How does a small protein hold on to a helical surface that is largely greasy, with polar and charged groups scattered along it? Nonpolar side chains must fit closely enough to exclude water, without crowding the target or burying an unpaired charge. Here an 80-residue minibinder faces that problem on Mediator of RNA polymerase II transcription subunit 28, from land plants.

The target sequence is: MSERQEVQSDPQIQSPQSSKEDMISWVVALETALLPCLPARELQAIDRSPHPSHQIDVERHARDFMEAAKKLQLYFIGLQREDQPTRAEMLRKEIATMEEELKVKSEIIKNQERLIEGWRKDIVDQLQKHKTELEKV

The binder starts as: MAEVRRMLERMVELLDPYVDLEDARRFAASPDFDERAERYINENPGDLDLILLVMRGRLIRLTSMAEAGEAMEEAAAANN

This is the structural model for those sequences.
Amino acid sequence: MSERQEVQSDPQIQSPQSSKEDMISWVVALETALLPCLPARELQAIDRSPHPSHQIDVERHARDFMEAAKKLQLYFIGLQREDQPTRAEMLRKEIATMEEELKVKSEIIKNQERLIEGWRKDIVDQLQKHKTELEKV
Amino acid sequence: MAEVRRMLERMVELLDPYVDLEDARRFAASPDFDERAERYINENPGDLDLILLVMRGRLIRLTSMAEAGEAMEEAAAANN
Repeated sequence: MSERQEVQSDPQIQSPQSSKEDMISWVVALETALLPCLPARELQAIDRSPHPSHQIDVERHARDFMEAAKKLQLYFIGLQREDQPTRAEMLRKEIATMEEELKVKSEIIKNQERLIEGWRKDIVDQLQKHKTELEKV
Repeated sequence: MAEVRRMLERMVELLDPYVDLEDARRFAASPDFDERAERYINENPGDLDLILLVMRGRLIRLTSMAEAGEAMEEAAAANN
């Protein structure tokens, strides 16, 4: 009676063997994007006048640099995840924090209920005395 | 991992004529570095000096992450 079976879908996680090669390729991409941005490069050595095409190239290279940097950053974060909590564990920590906050708030509510009970008793006593001793018009 | 760290460090050094290292380190240590870096580039696309500062700061942070990865590898290998 075992009805539970996982579908053996195509493994989208095809081959992690290339992860070190990916790291090196991203570092090379950083260098490839950085070098053309340097002011003492070939583009700047041609002419010292302000050149709009150099500015456009730098913007494009800066974007490529930031993309490669993001990928490399994610790779390093992934390496730390082998010893670090997964996304699910991070969410569990947040849930535990929220549960602690609820616990503290529940204690505060309990204390307020205690105070309100005391005030309620005092009010009943005052109303009883008012009713028997004095008539209000 | 050490080779990657050296490549990143070399890139940080390549920027030495254009960006002061202490300015870049101070920027790299900024709160919300990732958000500020994107904002600076988006708001100042023509400011080459600022773009190079952002790049050097990014490289400094990546180098630190590579150093952490090296330390983890050494700890794993030197299980005593």

All structures here are models, and every effect on binding is an estimate that no experiment has tested. Each variant makes one mutation in the running best, which at first is the starting design.

## Leucine at 66

What happens with leucine in place of the binder's Ala66? Predicted affinity is lower, and the mutation is dropped. Alanine, in helix 4, rests against the target's Phe76, and leucine reaches no additional partner. Meanwhile binder Met1 loses target Met23, and binder Met7 picks up target Val28. The extra bulk may be nudging the neighboring helix out of place.

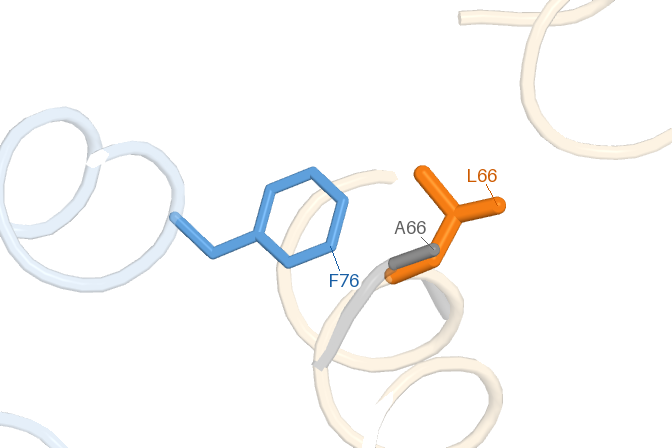
Leucine in place of Ala66 beside target Phe76, with the old side chain gray, the new one orange and target residues blue, as in all the close-ups. Each close-up shows one of several predicted models, with close polar atoms joined by dashes; the text follows the consensus of the predictions, so the two can differ.

## Glycine at 58

What does glycine in place of Arg58, also in the binder's helix 4, do? It is predicted to be neutral, so arginine stays. Arginine lies against target Phe65 and Ala69 and hydrogen-bonds to Gln73, while glycine makes no lasting contact. A new hydrogen bond from binder Asn42 to target Arg63 may compensate, or the arginine may simply contribute less than its contacts suggest.

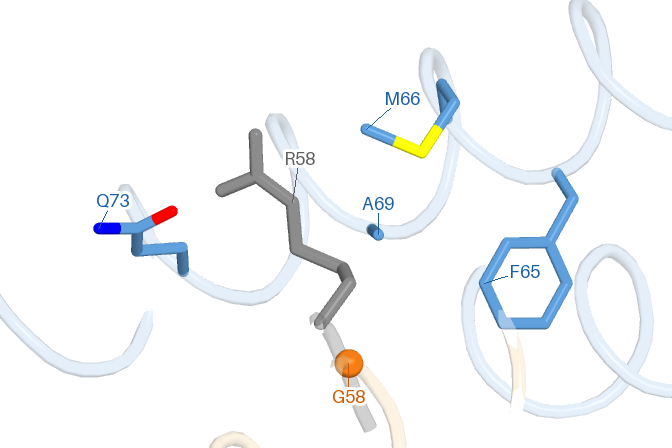
Glycine in place of Arg58, with target Phe65, Met66, Ala69 and Gln73.

## Tryptophan at 66

How does the binder fare with tryptophan in place of Ala66? The predicted loss is large, and alanine is retained. Where alanine sat against target Phe76, there are no new contacts to describe, because the complex cannot be modeled reliably. Together with the leucine result, this suggests a tight space that suits a small side chain.

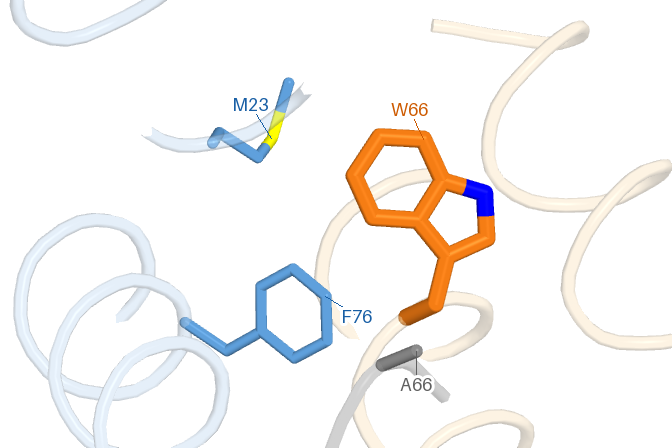
Tryptophan in place of Ala66, with target Met23 and Phe76.

## Proline at 55

And proline in place of the binder's Met55? It is predicted to be strongly deleterious and is discarded. Methionine extends from helix 4 to target Leu34, Cys37, Ala62 and Phe65; with proline, no dependable binding arrangement emerges. Proline lacks both that reach and the backbone hydrogen a helix uses for hydrogen bonding, so lost packing and a distorted helix could each be responsible.

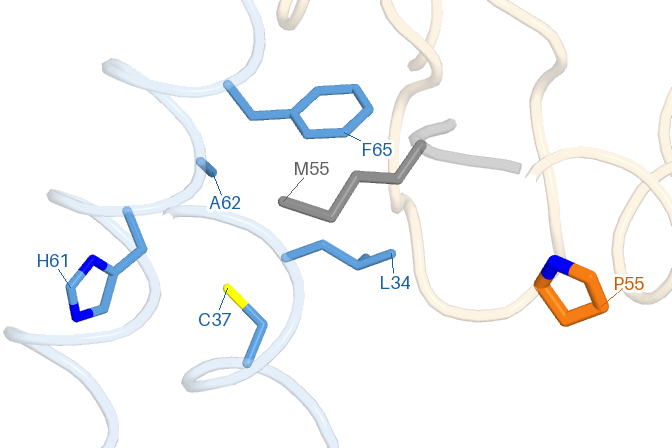
Proline in place of Met55, with the variant laid onto the earlier design's pose near target Leu34, Cys37, His61, Ala62 and Phe65.

## Glutamate at 8

What follows from glutamate in place of Leu8, in the binder's helix 1? Predicted affinity decreases sharply, so leucine remains. Leucine only grazes target Leu30 and Leu72, yet the variant cannot be placed on the target with any certainty. These surroundings are oily, and burying a carboxylate there is probably costly for the interface or for the binder's own fold.

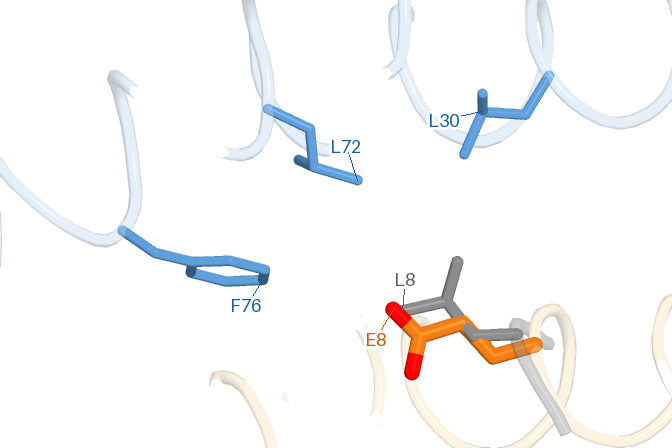
Glutamate in place of Leu8, with target Leu30, Leu72 and Phe76.

## Leucine at 54

Does leucine in place of the binder's Val54 make a difference? Predicted affinity is about the same, and the running best stands. Valine, in helix 4, sits against target Met66, which leucine merely brushes. Binder Arg58 now reaches Met66, and binder Met65 reaches target Ile77, so packing seems to be redistributed without net benefit.

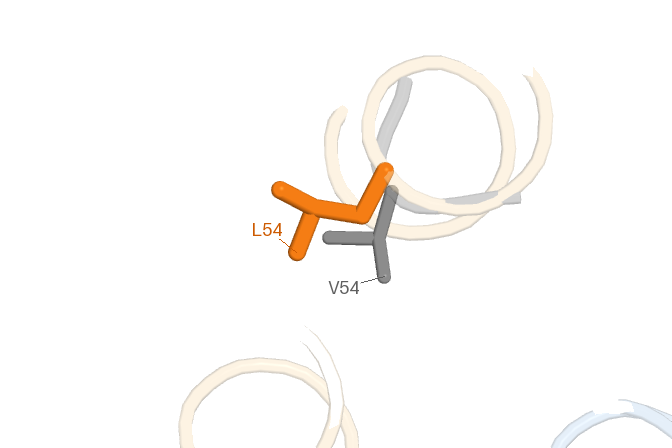
Leucine in place of Val54, with the old binder laid onto the new pose and no target residue close enough to be drawn.

## Isoleucine at 69

What about isoleucine in place of Gly69, farther along the binder's helix 4? It is expected to enhance affinity, and this variant becomes the running best. Glycine has no persistent contact with the target, whereas isoleucine nestles against Phe76, Leu79 and Gln80. It apparently covers nonpolar surface that was going unused, and replacing a flexible glycine may also steady the helix.

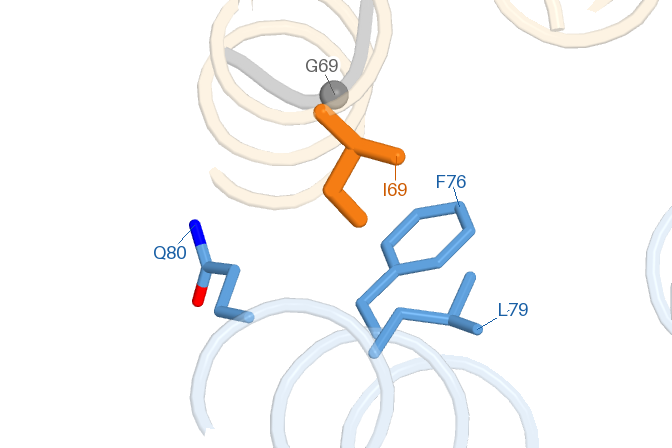
Isoleucine in place of Gly69, with target Phe76, Leu79 and Gln80.

## Histidine at 72

With Ile69 carried forward, what comes of histidine in place of the binder's Met72? The mutation is predicted to be neutral and is not kept. In the running best, this helix 4 methionine touches target Gln80, Asp83 and Gln84. Histidine keeps only Asp83, while binder Leu8 gains target Phe76. This polar edge of the site seems undemanding.

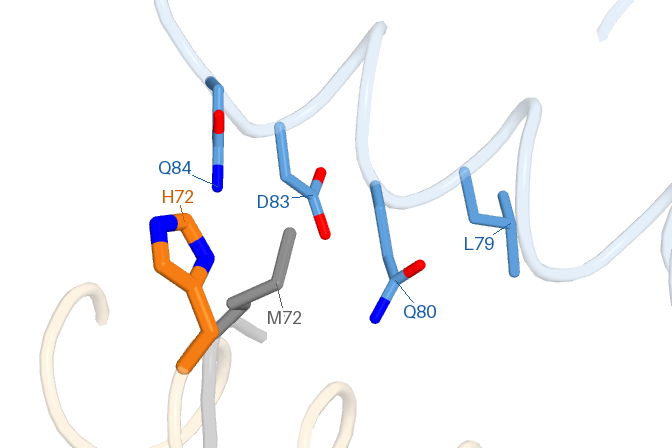
Histidine in place of Met72, with target Leu79, Gln80, Asp83 and Gln84.

## Tyrosine at 69

How does tyrosine in place of the binder's Ile69 compare? It brings a predicted loss, so isoleucine stays. Of isoleucine's target partners, Phe76, Leu79 and Gln80, tyrosine holds only Leu79. A long, flat ring probably cannot settle where the compact, branched chain fits, so size alone is unlikely to explain isoleucine's advantage over glycine.

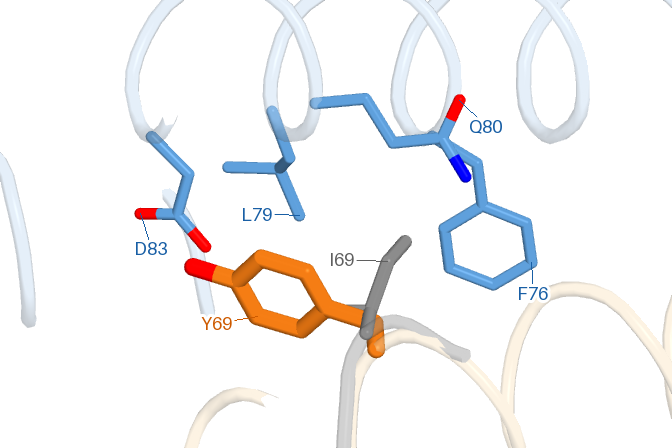
Tyrosine in place of Ile69, with target Phe76, Leu79, Gln80 and Asp83.

## Isoleucine at 18

What is the effect of isoleucine in place of Tyr18, in a binder loop? It is expected to reduce affinity and is set aside. Tyrosine spans target Leu38 and Pro39, but isoleucine meets only Pro39. New contacts from binder Ile51 to target Ala62 and binder Leu52 to target Cys37 do not make up the difference. Here the broad ring seems to be the better cover.

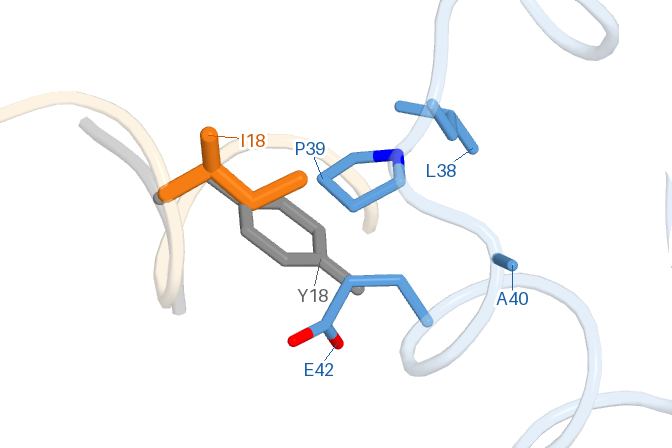
Isoleucine in place of Tyr18, with target Leu38, Pro39, Ala40 and Glu42.

## Tyrosine at 65

Does tyrosine in place of the binder's Met65 change the picture? No appreciable change in affinity is predicted, and methionine is retained. From helix 4, methionine contacts target Gln73 and Phe76; tyrosine keeps both and adds Ile77 and Gln80. There is evidently room for a ring in the model, but why the wider contact earns nothing is unclear.

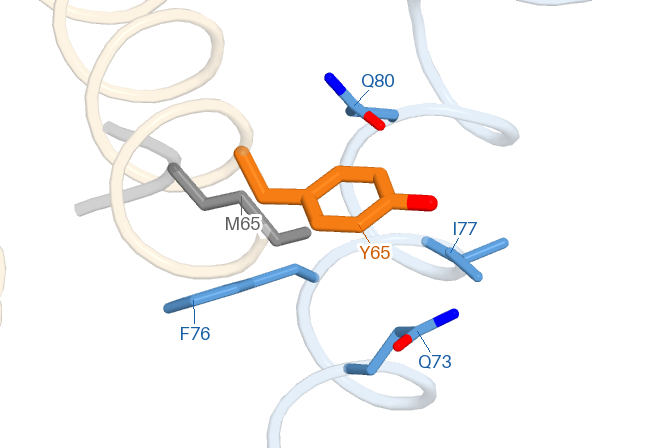
Tyrosine in place of Met65, with target Gln73, Phe76, Ile77 and Gln80.

## Isoleucine at 8

What if the binder has isoleucine in place of Leu8? Predicted affinity holds level, and leucine stays. In the running best, leucine skims target Leu30, Leu72 and Phe76. Isoleucine presses more firmly on Phe76, but binder Val4 loses target Val27, and the salt bridge from binder Glu38 to target Lys70 disappears. Set beside glutamate, this suggests that nonpolar character matters more here than exact shape.

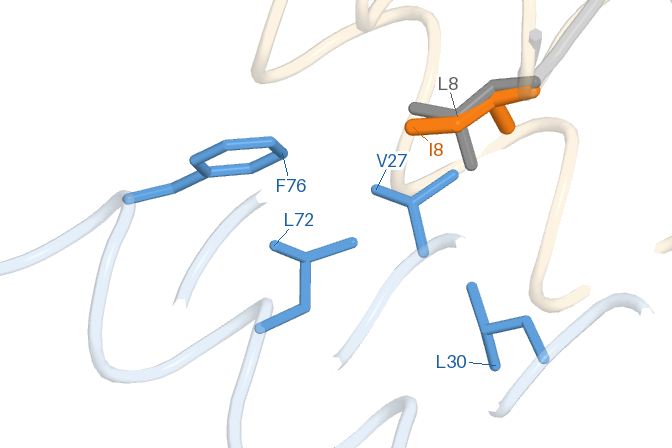
Isoleucine in place of Leu8, with target Val27, Leu30, Leu72 and Phe76.

## Isoleucine at 72

And isoleucine in place of the binder's Met72? This is predicted to be neutral, leaving the running best unchanged. Methionine's contacts with target Gln80, Asp83 and Gln84 vanish, and isoleucine forms no stable replacement. As with histidine, the inference is that this position contributes little.

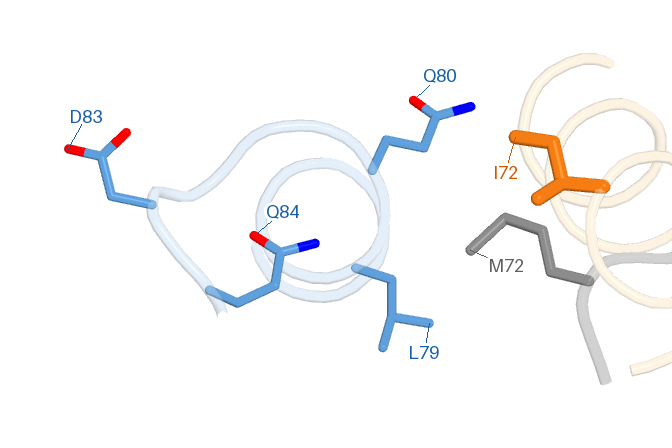
Isoleucine in place of Met72, with target Leu79, Gln80, Asp83 and Gln84.

## Arginine at 18

Where does arginine in place of the binder's Tyr18 lead? Predicted affinity decreases, so tyrosine remains. Arginine gives up target Leu38 and Pro39 without finding a regular partner, and the binder shifts on the target. Binder Arg10 gains a salt bridge to target Glu31 and binder Ile51 meets target Val58, but binder Pro45 and Met55 lose target Glu59 and Ala62, respectively. Both replacements for tyrosine lose Leu38, which suggests that its ring helps anchor this end.

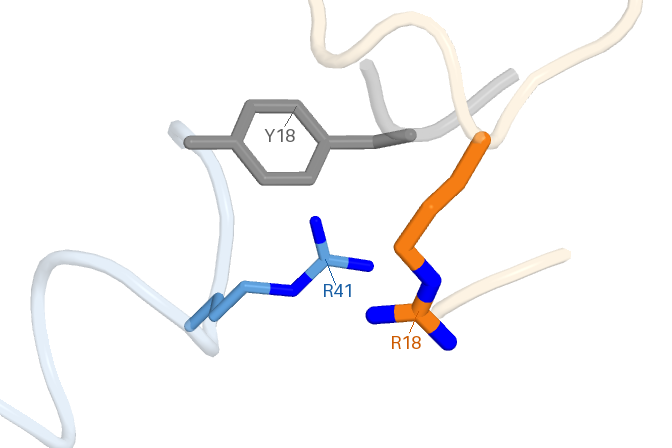
Arginine in place of Tyr18, with the old binder laid onto the new pose and target Arg41 drawn.

## Glutamate at 34

What results from glutamate in place of Asp34, in the binder's helix 3? Affinity is expected to stay much the same, and the mutation is not adopted. Either side chain hydrogen-bonds to target Gln73, so the additional methylene seems to be accommodated without changing the interaction.

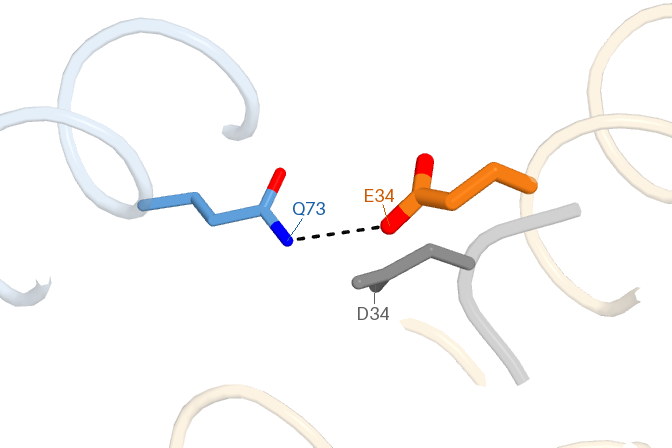
Glutamate in place of Asp34, with target Gln73.

## Phenylalanine at 52

How about phenylalanine in place of Leu52, in the binder's helix 4? There is no clear predicted gain or loss, so leucine is kept. Leucine lies just within reach of target Cys37, Leu38 and Pro39, while phenylalanine leans fully on Cys37, Leu38 and Arg41. However, binder Met55 loses target Leu34, and binder Glu38 loses its salt bridge to target Lys70. The changes plausibly cancel.

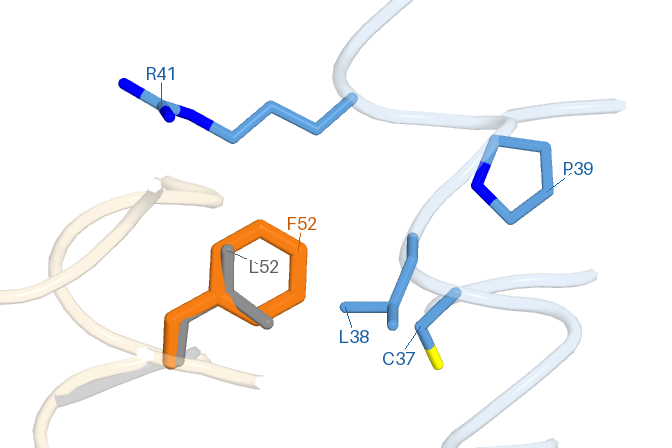
Phenylalanine in place of Leu52, with target Cys37, Leu38, Pro39 and Arg41.

## Proline at 4

What does proline in place of the binder's Val4 bring? Predicted affinity is higher, and the variant becomes the running best. Valine touches target Met23 and Val27. Proline keeps only Met23, but binder Leu8 now settles against target Leu72. Unlike position 55, this one lies at the start of a helix, where proline is readily tolerated. It may stiffen the beginning of helix 1 and seat Leu8 better, though the contacts alone do not establish the cause.

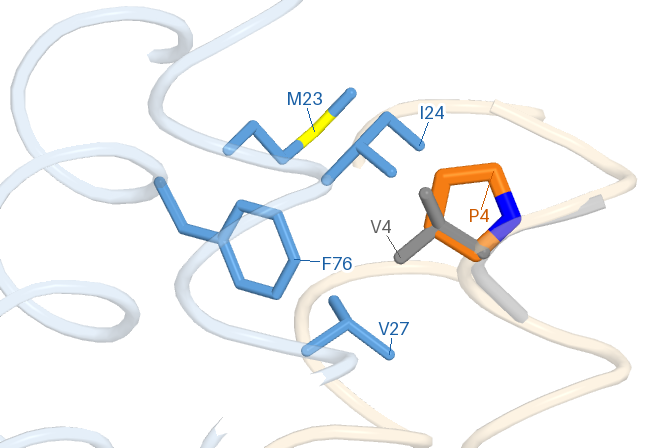
Proline in place of Val4, with target Met23, Ile24, Val27 and Phe76.

## What the target asks for

The best design overall combines isoleucine in place of Gly69 with proline in place of Val4. Its predicted affinity is much higher than that of the starting design, and its interface is modeled with confidence.

Its sequence is: MAEPRRMLERMVELLDPYVDLEDARRFAASPDFDERAERYINENPGDLDLILLVMRGRLIRLTSMAEAIEAMEEAAAANN

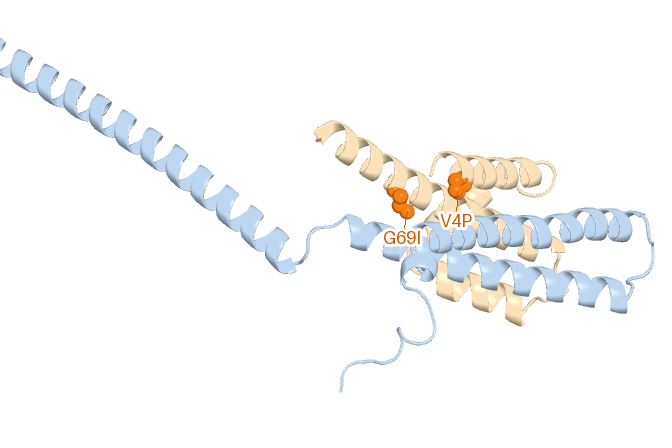
The whole final complex, with the target pale blue, the binder pale orange and the side chains that differ from the start as orange spheres.

So what do the predictions favor? Chiefly, they favor well-fitted nonpolar side chains on binder helices 1 and 4. Around target Phe76, that means a small residue at binder position 66, a branched aliphatic one at 69, and leucine or isoleucine at 8. Proline is favored at 4, beside target Met23, and tyrosine at 18, over target Leu38. Binder Met55 lies against target Ala62 and Phe65, although it is compared only with proline. Binder Met7, Met11, Leu15, Leu59 and Leu62 extend the modeled nonpolar face but are never varied.

Binder positions 34, 52, 54, 58, 65 and 72 accept the replacements tried with little predicted effect, even when contacts are added or removed. The predictions argue against bulk at 66, tyrosine at 69, a negative charge at 8, proline within helix 4 at 55, and giving up the ring at 18.